Engineer: The target is a superoxide dismutase from Aeromonadales, and the binder is a nanobody. How does the starting design sit?

Target sequence: MSFAITPLKFEKTAVPFLSENTFNFHHGKHFQTYIDTANKLVAGTDYEGKTLEEIITTASGPLFNNAAQAWNHAFYFNCIGTAKKEVPAKLLELINANFDSFESFAEKFIASATTNFGSGWTWLVQTGPNFLKIVNTSNAGNPMVDGFTPLLTVDVWEHAYYLDYQNRRADYLKDFVEYIDWEFVASNLK

Starting design: QVQLQESGGGLVQPGGSLRLSCAASGSSTKFDELGWYRQAPGKQRELVAAIKDGGRTGYADSVKGRFTISRDNAKNTVYLQMNSLKPEDTAVYYCTASLFFFAYEYWGQGTQVTVSS

Modelled complex:
């Protein structure tokens, strides 16, 4: 069977910094469209039966774009929490070791995402047992193509924030960081 | 802009040693991290070793105790000393340099290391 939209793990009204209307379009229309298009593009090809991850690491062109955007959106929605949470101790230790402090990490992450030109994504990735990095990708880009393990992402396509923040990308990012589901992020550690 | 030039690869017998070098040119900016990745045929690229600006190092489990990463900030150069080489170390080795503020990573062209009798 084909790819399916991942349901939100929260009610559309439960996220303090993003409106129900943003989720109606971002999850209900944008994410759904990427899923539908990926399904159309794999049908009748050697990619039938492949996972999104397999497609991301092997495909190019429209199939890559739609499969990667489907994966990126599912991952992004799982990064969003409904309440401020503490960073689990193991992950905080790694953040401190790689960025000196959580505050320094957050500042660098927000700065990277703010200056990520155009549409794209900003990621916290694990590159080795004790090594983390912040990376930017453009458009549908995904860090698994370089062998990195995604831990956290934020969507900086305007469709992610424009209904609530308009041109104020930095404000969106500051609020996003306050509501990261750190348990999900930590669960991605290898 | 920034260019990474690897050297020191080649063919070596099992148990032998090689030293890889990578010089970074085209930038006065201090890199947050320098590193080595490798990619064997049919496999994904993987981290081998990395060294932070402050000197903290990290290694893949498969090379720990055999490989040593170091950097010479004056020459803007990173080294990988590879001892007790095994056939499974055969790969293209890529040098990397990272700037966290720009969330950007530079990659070299790669150098082949082949470990075989």
């Amino acid at each position: 069977m084909s790819f399916a939209i991942t349901p939100l793990k929260f009610e559309k009204t439960a996220v303090p910094f993003l409106s129900e209307n943003t989720f109606n379009f971002h999850h209900g229309k944008h994410f759904q469209t990427y899923i539908d298009t990926a399904n159309k593009l794999v049908a009748g090809t050697d990619y039938e039966g492949k996972t999104l991850e397999e497609i991301i690491t092997t495909a190019s062109g429209p199939l890559f774009n739609n499969a990667a955007q489907a994966w990126n959106h599912a991952f992004y929605f799982n990064c969003i929490g409904t309440a401020k949470k503490e960073v689990p101790a193991k992950l905080l230790e790694l953040i401190n070791a790689n960025f000196d402090s959580f505050e320094s990490f957050a500042e660098k992450f927000i700065a990277s995402a703010t200056t990520n030109f155009g549409s794209g994504w900003t990621w916290l990735v694990q590159t080795g047992p004790n090594f983390l990095k912040i990376v930017n990708t453009s458009n549908a880009g995904n860090p698994m193509v370089d062998g990195f393990t995604p831990l956290l992402t934020v969507d900086v396509w305007e469709h992610a924030y424009y209904l609530d923040y308009q041109n104020r990308r930095a404000d969106y990012l500051k609020d996003f960081v306050e509501y990261i589901d750190w348990e999900f992020v930590a669960s991605n550690l290898k | 802009q920034v260019q990474l030039q690897e050297s020191g690869g080649g063919l070596v017998q099992p148990g032998g040693s090689l030293r890889l070098s990578c010089a970074a040119s085209g930038s006065s900016t201090k890199f947050d991290e320098l590193g080595w990745y490798r990619q064997a045929p049919g496999k994904q690229r993987e981290l081998v070793a990395a060294i932070k600006d402050g000197g903290r190092t990290g290694y893949a489990d498969s090379v720990k105790g055999r490989f040593t990463i170091s950097r010479d900030n004056a020459k803007n150069t990173v080294y990988l000393q590879m001892n007790s080489l095994k056939p499974e170390d055969t790969a293209v080795y890529y040098c990397t340099a990272s700037l966290f503020f720009f969330a950007y990573e530079y990659w070299g062209q790669g150098t082949q290391v082949t470990v075989s009798s």

Analyst: It lies across the target's strands around Phe131 and Lys133. The binder's CDR1 and CDR2 meet Phe131, CDR3 reaches Ser112 and Ile134 through Asn136, and the framework touches Thr127, Asp146 and Phe148. Numbering is sequential along each chain, without an antibody scheme. All structures and binding effects here are computed and would need testing by experiment.

Engineer: Each round modifies the working design, the best so far. What about Lys52Asn and Arg56Met in CDR2?

Analyst: Predicted binding is reduced. Both original residues hydrogen-bond to the target's Asn98 and touch Phe131. Shortening one and removing the other's donors may undo that, but the variant has no reliable pose to inspect.

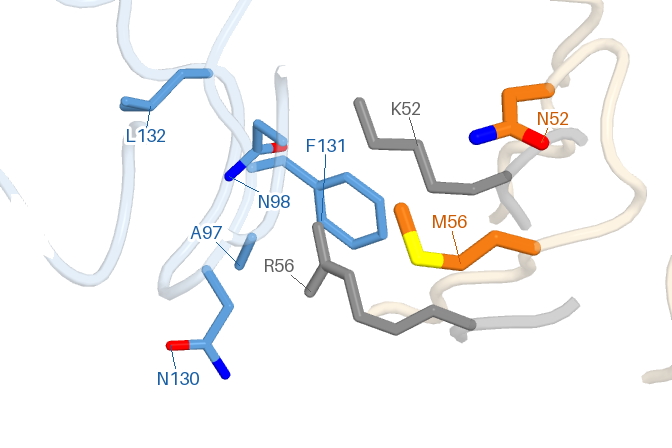
Lys52Asn and Arg56Met near target Asn98 and Phe131, with old side chains gray, new ones orange and target residues blue. The close-ups each come from a single predicted structure, whose polar contacts are dashed; some don't hold up in repeat predictions, and the text doesn't count them.

Engineer: And Gly58Ser in CDR2 with Phe100Asn in CDR3?

Analyst: That is a poorer predicted binder, with uncertain placement. Gly58 only grazes the target's Phe131, while Phe100 rests against its Phe99 and Lys133, packing that a small polar asparagine may not replace.

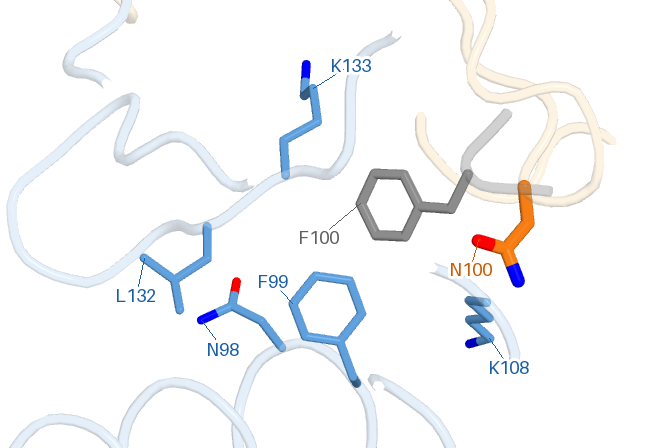
Phe100Asn near target Phe99 and Lys133.

Engineer: What do Glu33Gly in CDR1 and Ala50Ile in CDR2 do?

Analyst: They are predicted to be harmful. Both original residues touch the target's Phe131, and Glu33 forms a salt bridge with Lys133. Glycine cannot make that bridge and isoleucine may crowd the ring, though no dependable pose emerges.

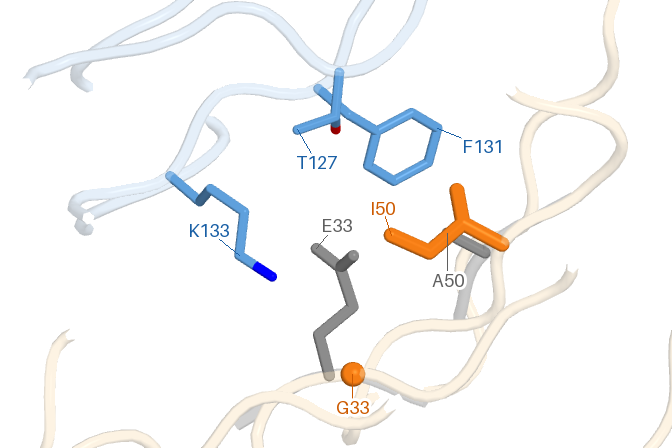
Glu33Gly and Ala50Ile near target Phe131 and Lys133.

Engineer: Suppose we take Glu33Gln with Gly58Ala?

Analyst: The pair is expected to reduce affinity. Glutamine keeps glutamate's size without its charge for the target's Lys133, and alanine adds a methyl near Phe131. With the placement unresolved, either could be responsible.

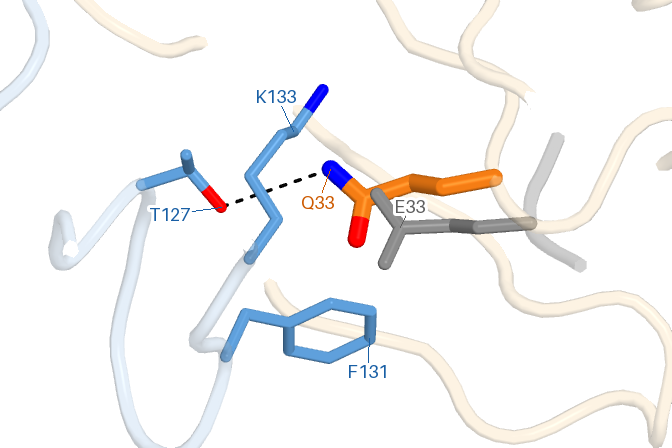
Glu33Gln near target Phe131 and Lys133.

Engineer: How about Phe100Gly and Glu105Pro, both in CDR3?

Analyst: They are predicted to destabilize the complex. They remove a ring and a salt-bridging acid from the target's Lys133, and could reshape the loop. The new arrangement is unclear.

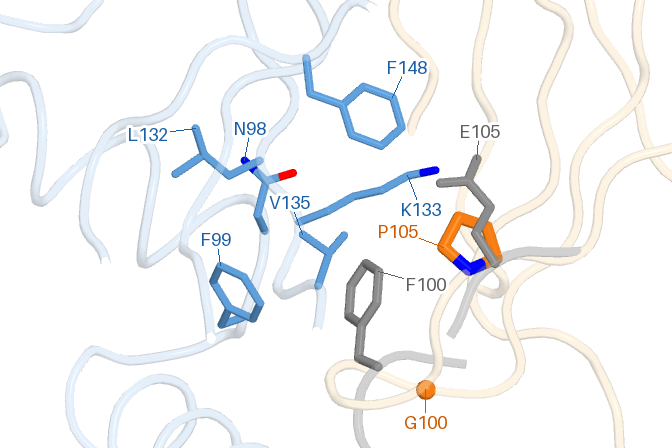
Phe100Gly and Glu105Pro laid onto the earlier pose, near target Phe99, Lys133 and Phe148.

Engineer: And Phe101Leu with Glu105Phe in that loop?

Analyst: Predicted binding is reduced, so the starting design remains the working design. Phe101 touches the target's Ala111, and Glu105 pairs with Lys133. No trustworthy pose shows what their replacements do.

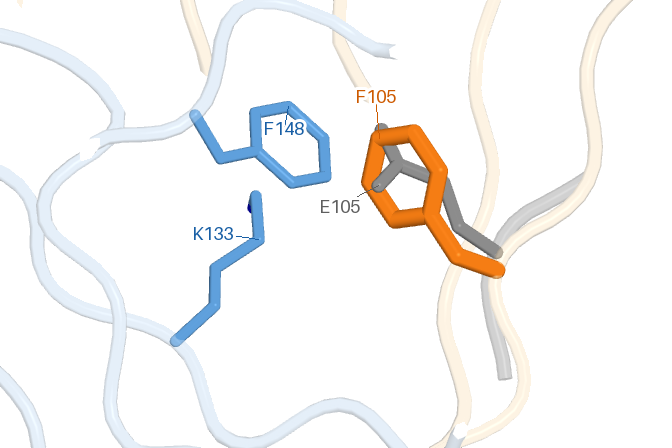
Glu105Phe near target Lys133 and Phe148.

Engineer: What comes of Gly58Asp with CDR3's Phe102Gly?

Analyst: Predicted binding is greatly improved, and this becomes the working design. Asp58 nestles against the target's Gly128 through Phe131, hydrogen-bonding to Asn130 and to the backbone of Asn130 and Phe131. A short carboxylate suits such a turn.

Phe102 only brushed Asn136, and glycine may let CDR3 settle: Phe101 gains a backbone hydrogen bond with the target's Ile134. Some contacts go, including Arg56's bond to Asn98. Neither substitution can take sole credit.

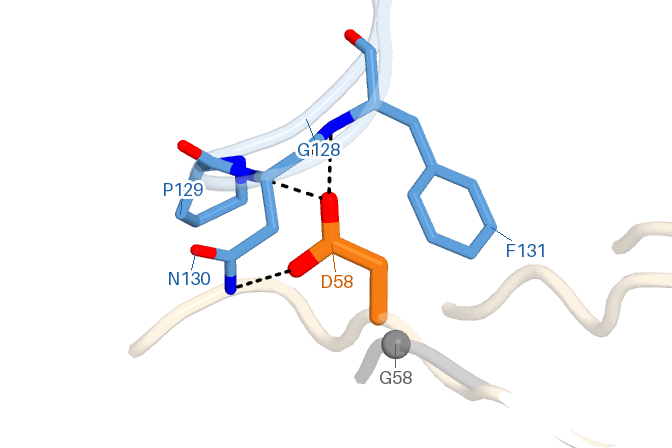
Gly58Asp beside target Gly128, Pro129, Asn130 and Phe131.

Engineer: From there, what about Asp58Glu and Glu105Asp?

Analyst: They are expected to reduce affinity sharply, and the pose becomes uncertain. Both keep their charge, so reach may matter: Glu58 could overshoot the target's turn, or Asp105 could fall short of Lys133.

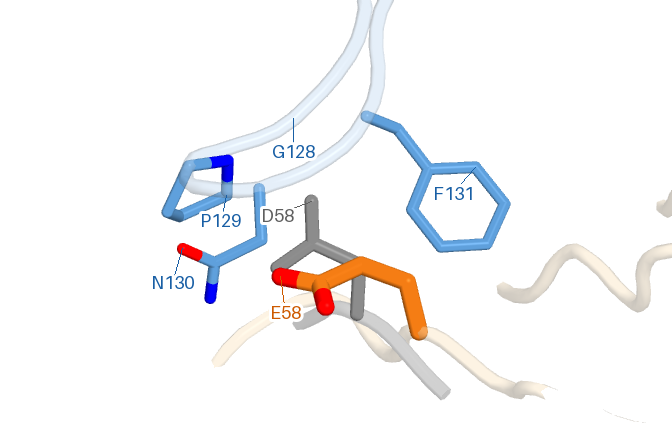
Asp58Glu near target Gly128 through Phe131.

Engineer: And Phe101Val with Glu105Phe?

Analyst: This is a better predicted binder and the new working design. Val101 has no persistent target contact, giving up Phe101's contacts with Phe99, Lys108 and Ile134. Phe105 trades the salt bridge for packing against the target's Lys133 and Phe148, plausibly because a ring suits both lysine's hydrocarbon stem and another ring. The binder's Ala103 also gains packing against Ile134 and Val135, while Lys52 ends up near the like-charged Lys133.

Glu105Phe appeared earlier in a poorer variant, so the background or the residue at 101 seems to matter.

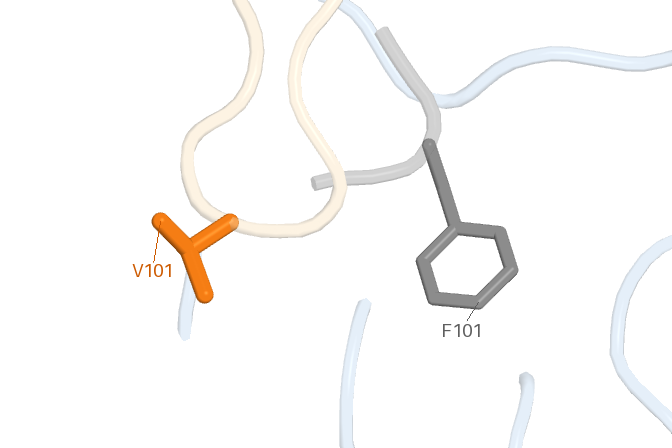
Phe101Val with the old binder laid onto the new pose, and no target residue close enough to draw.

Engineer: What happens with Ser28Ile and Glu33Gly in CDR1?

Analyst: They are predicted to be very harmful, leaving no credible pose. Ser28 has no lasting target contact, whereas Glu33 leans on Phe131. Losing that support is a possible cause.

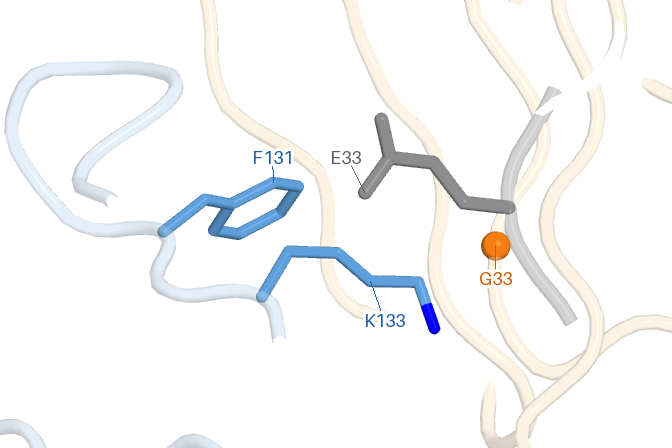
Glu33Gly near target Phe131 and Lys133.

Engineer: How do Ser98Asp and Ala103Asp fare in CDR3?

Analyst: Predicted binding is reduced. Asp98 turns a hydrogen bond with the target's Lys133 into a salt bridge. But Asp103 merely skims Ser112 and Asn136, losing alanine's fit along Ile134 through Asn136 and its backbone bond to Asn136. That loss may outweigh the new bridge.

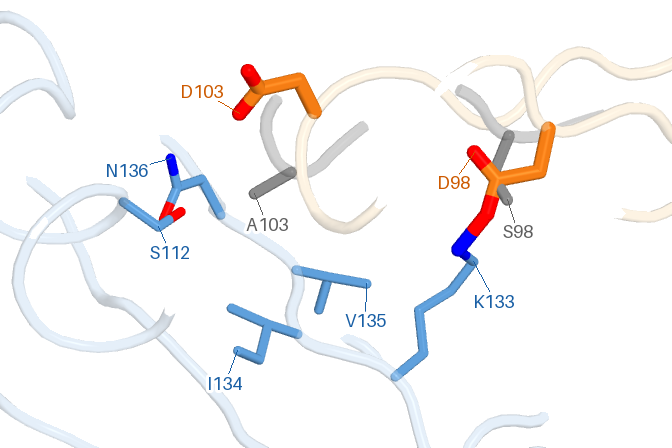
Ser98Asp and Ala103Asp near target Ser112 and Lys133 through Asn136.

Engineer: And Asp32Tyr in CDR1 with Phe100Gly?

Analyst: That is a much poorer predicted binder, with no settled placement. Asp32 scarcely reaches the target's Lys133, and Phe100 no longer holds a stable contact, so the contacts don't explain it.

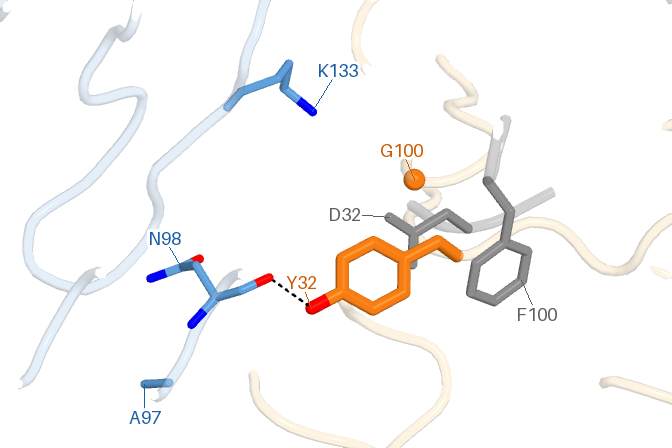
Asp32Tyr and Phe100Gly near target Ala97, Asn98 and Lys133.

Engineer: What about Asp58Ser with Phe105Met?

Analyst: They are predicted to destabilize the complex severely. Serine is unlikely to reproduce aspartate's hydrogen bonding at the target's turn, and methionine offers Lys133 and Phe148 no ring. The pose is too doubtful to separate these effects.

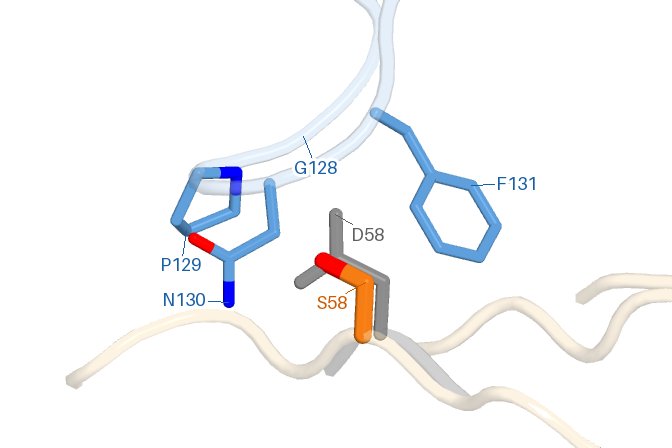
Asp58Ser near target Gly128 through Phe131.

Engineer: And Glu33Tyr with Phe105Met?

Analyst: Predicted binding is greatly reduced. Yet Tyr33 keeps the contact with the target's Phe131 and adds Lys133, while Met105 still meets Lys133 and Phe148. The contacts offer no clear reason, although an acid and a ring are both gone from near the lysine.

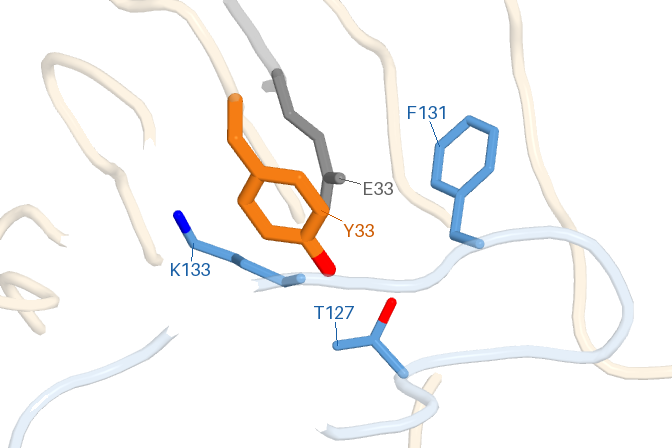
Glu33Tyr near target Thr127, Phe131 and Lys133.

Engineer: What do Ser98Gly and Phe105Tyr give?

Analyst: They are expected to reduce affinity. Tyr105 keeps phenylalanine's partners, but Gly98 cannot make serine's hydrogen bond to the target's Lys133. The binder's Arg56 also loses its bond to the Ala97 backbone, while Tyr37 gains one to Thr127's. The lost bonds may count for more.

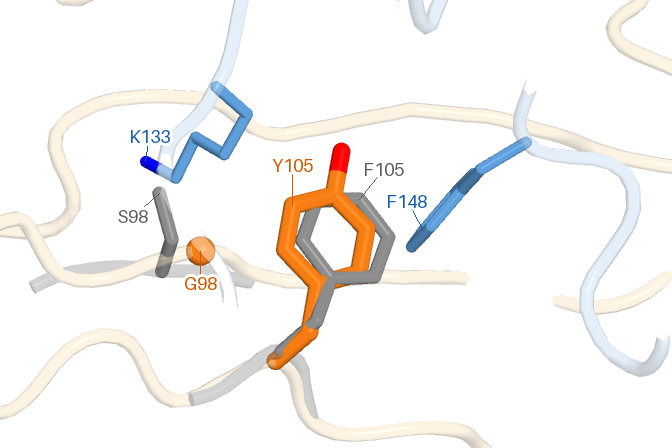
Ser98Gly and Phe105Tyr near target Lys133 and Phe148.

Engineer: How about Ala103Met and Phe105Leu?

Analyst: The combination is predicted to be harmful. Leu105 still touches the target's Lys133 and Phe148, but Met103 retains only Ile134, losing Val135 and Asn136, backbone bond included. As with aspartate, a larger side chain seems to keep the loop from lying close.

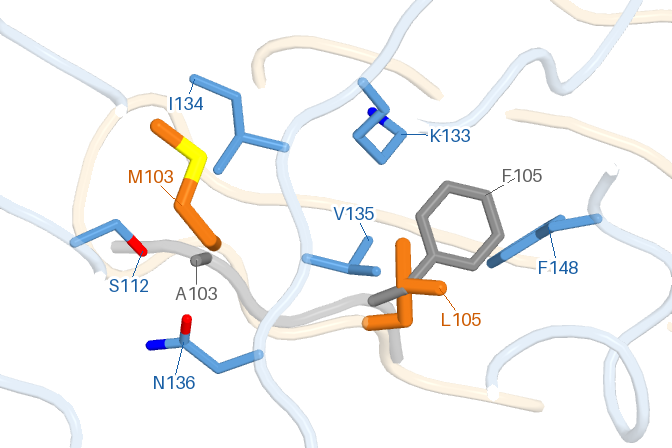
Ala103Met and Phe105Leu near target Lys133 through Asn136 and Phe148.

Engineer: And Lys52Leu with Thr57Asp in CDR2?

Analyst: They make a far poorer predicted binder. Leu52 keeps the contact with the target's Phe131 and removes the like charge near Lys133, while Asp57 grazes Phe131 just as threonine does. These contacts leave the drop unexplained.

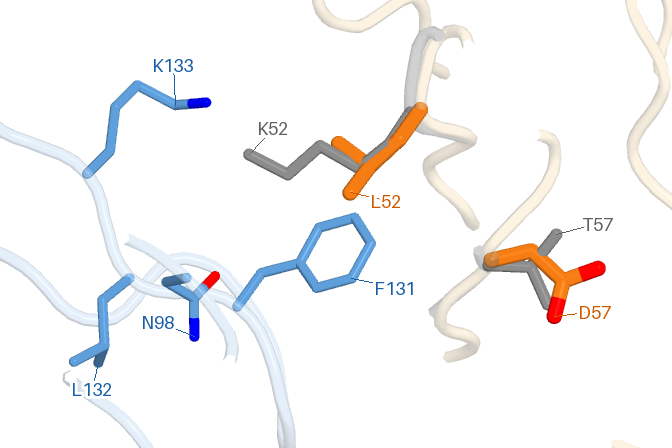
Lys52Leu and Thr57Asp near target Asn98, Phe131 and Lys133.

Engineer: Which design is best overall?

Analyst: The one carrying Gly58Asp, Phe101Val, Phe102Gly and Glu105Phe. Its predicted binding is greatly improved over the start, and its interface is modelled with confidence.

Final design: QVQLQESGGGLVQPGGSLRLSCAASGSSTKFDELGWYRQAPGKQRELVAAIKDGGRTDYADSVKGRFTISRDNAKNTVYLQMNSLKPEDTAVYYCTASLFVGAYFYWGQGTQVTVSS

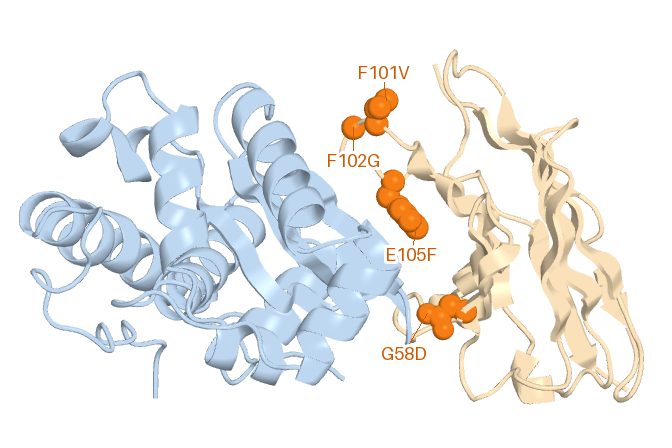
The final complex, with the target pale blue, the binder pale orange and side chains that differ from the start as orange spheres.

Engineer: So what does this target want from a binder?

Analyst: The predictions favor a short acid at binder position 58 for the target's Gly128 to Phe131 turn, with Glu33, Ala50, Lys52 and Arg56 around Phe131. In CDR3 they favor serine at 98 to hydrogen-bond with Lys133, a small alanine at 103 to lie along Ile134 through Asn136, and phenylalanine at 105 to span Lys133 and Phe148, with valine and glycine at 101 and 102. Framework Tyr37, Arg45 and Trp107 cover the target's Asp146 and Phe148.

They disfavor bulk or charge at 103, replacing Asp58 even with glutamate, and replacing Glu33, Lys52 or Phe105. Because the substitutions all come in pairs, these preferences are inferences. An added salt bridge or a removed like charge is no guarantee of better predicted binding.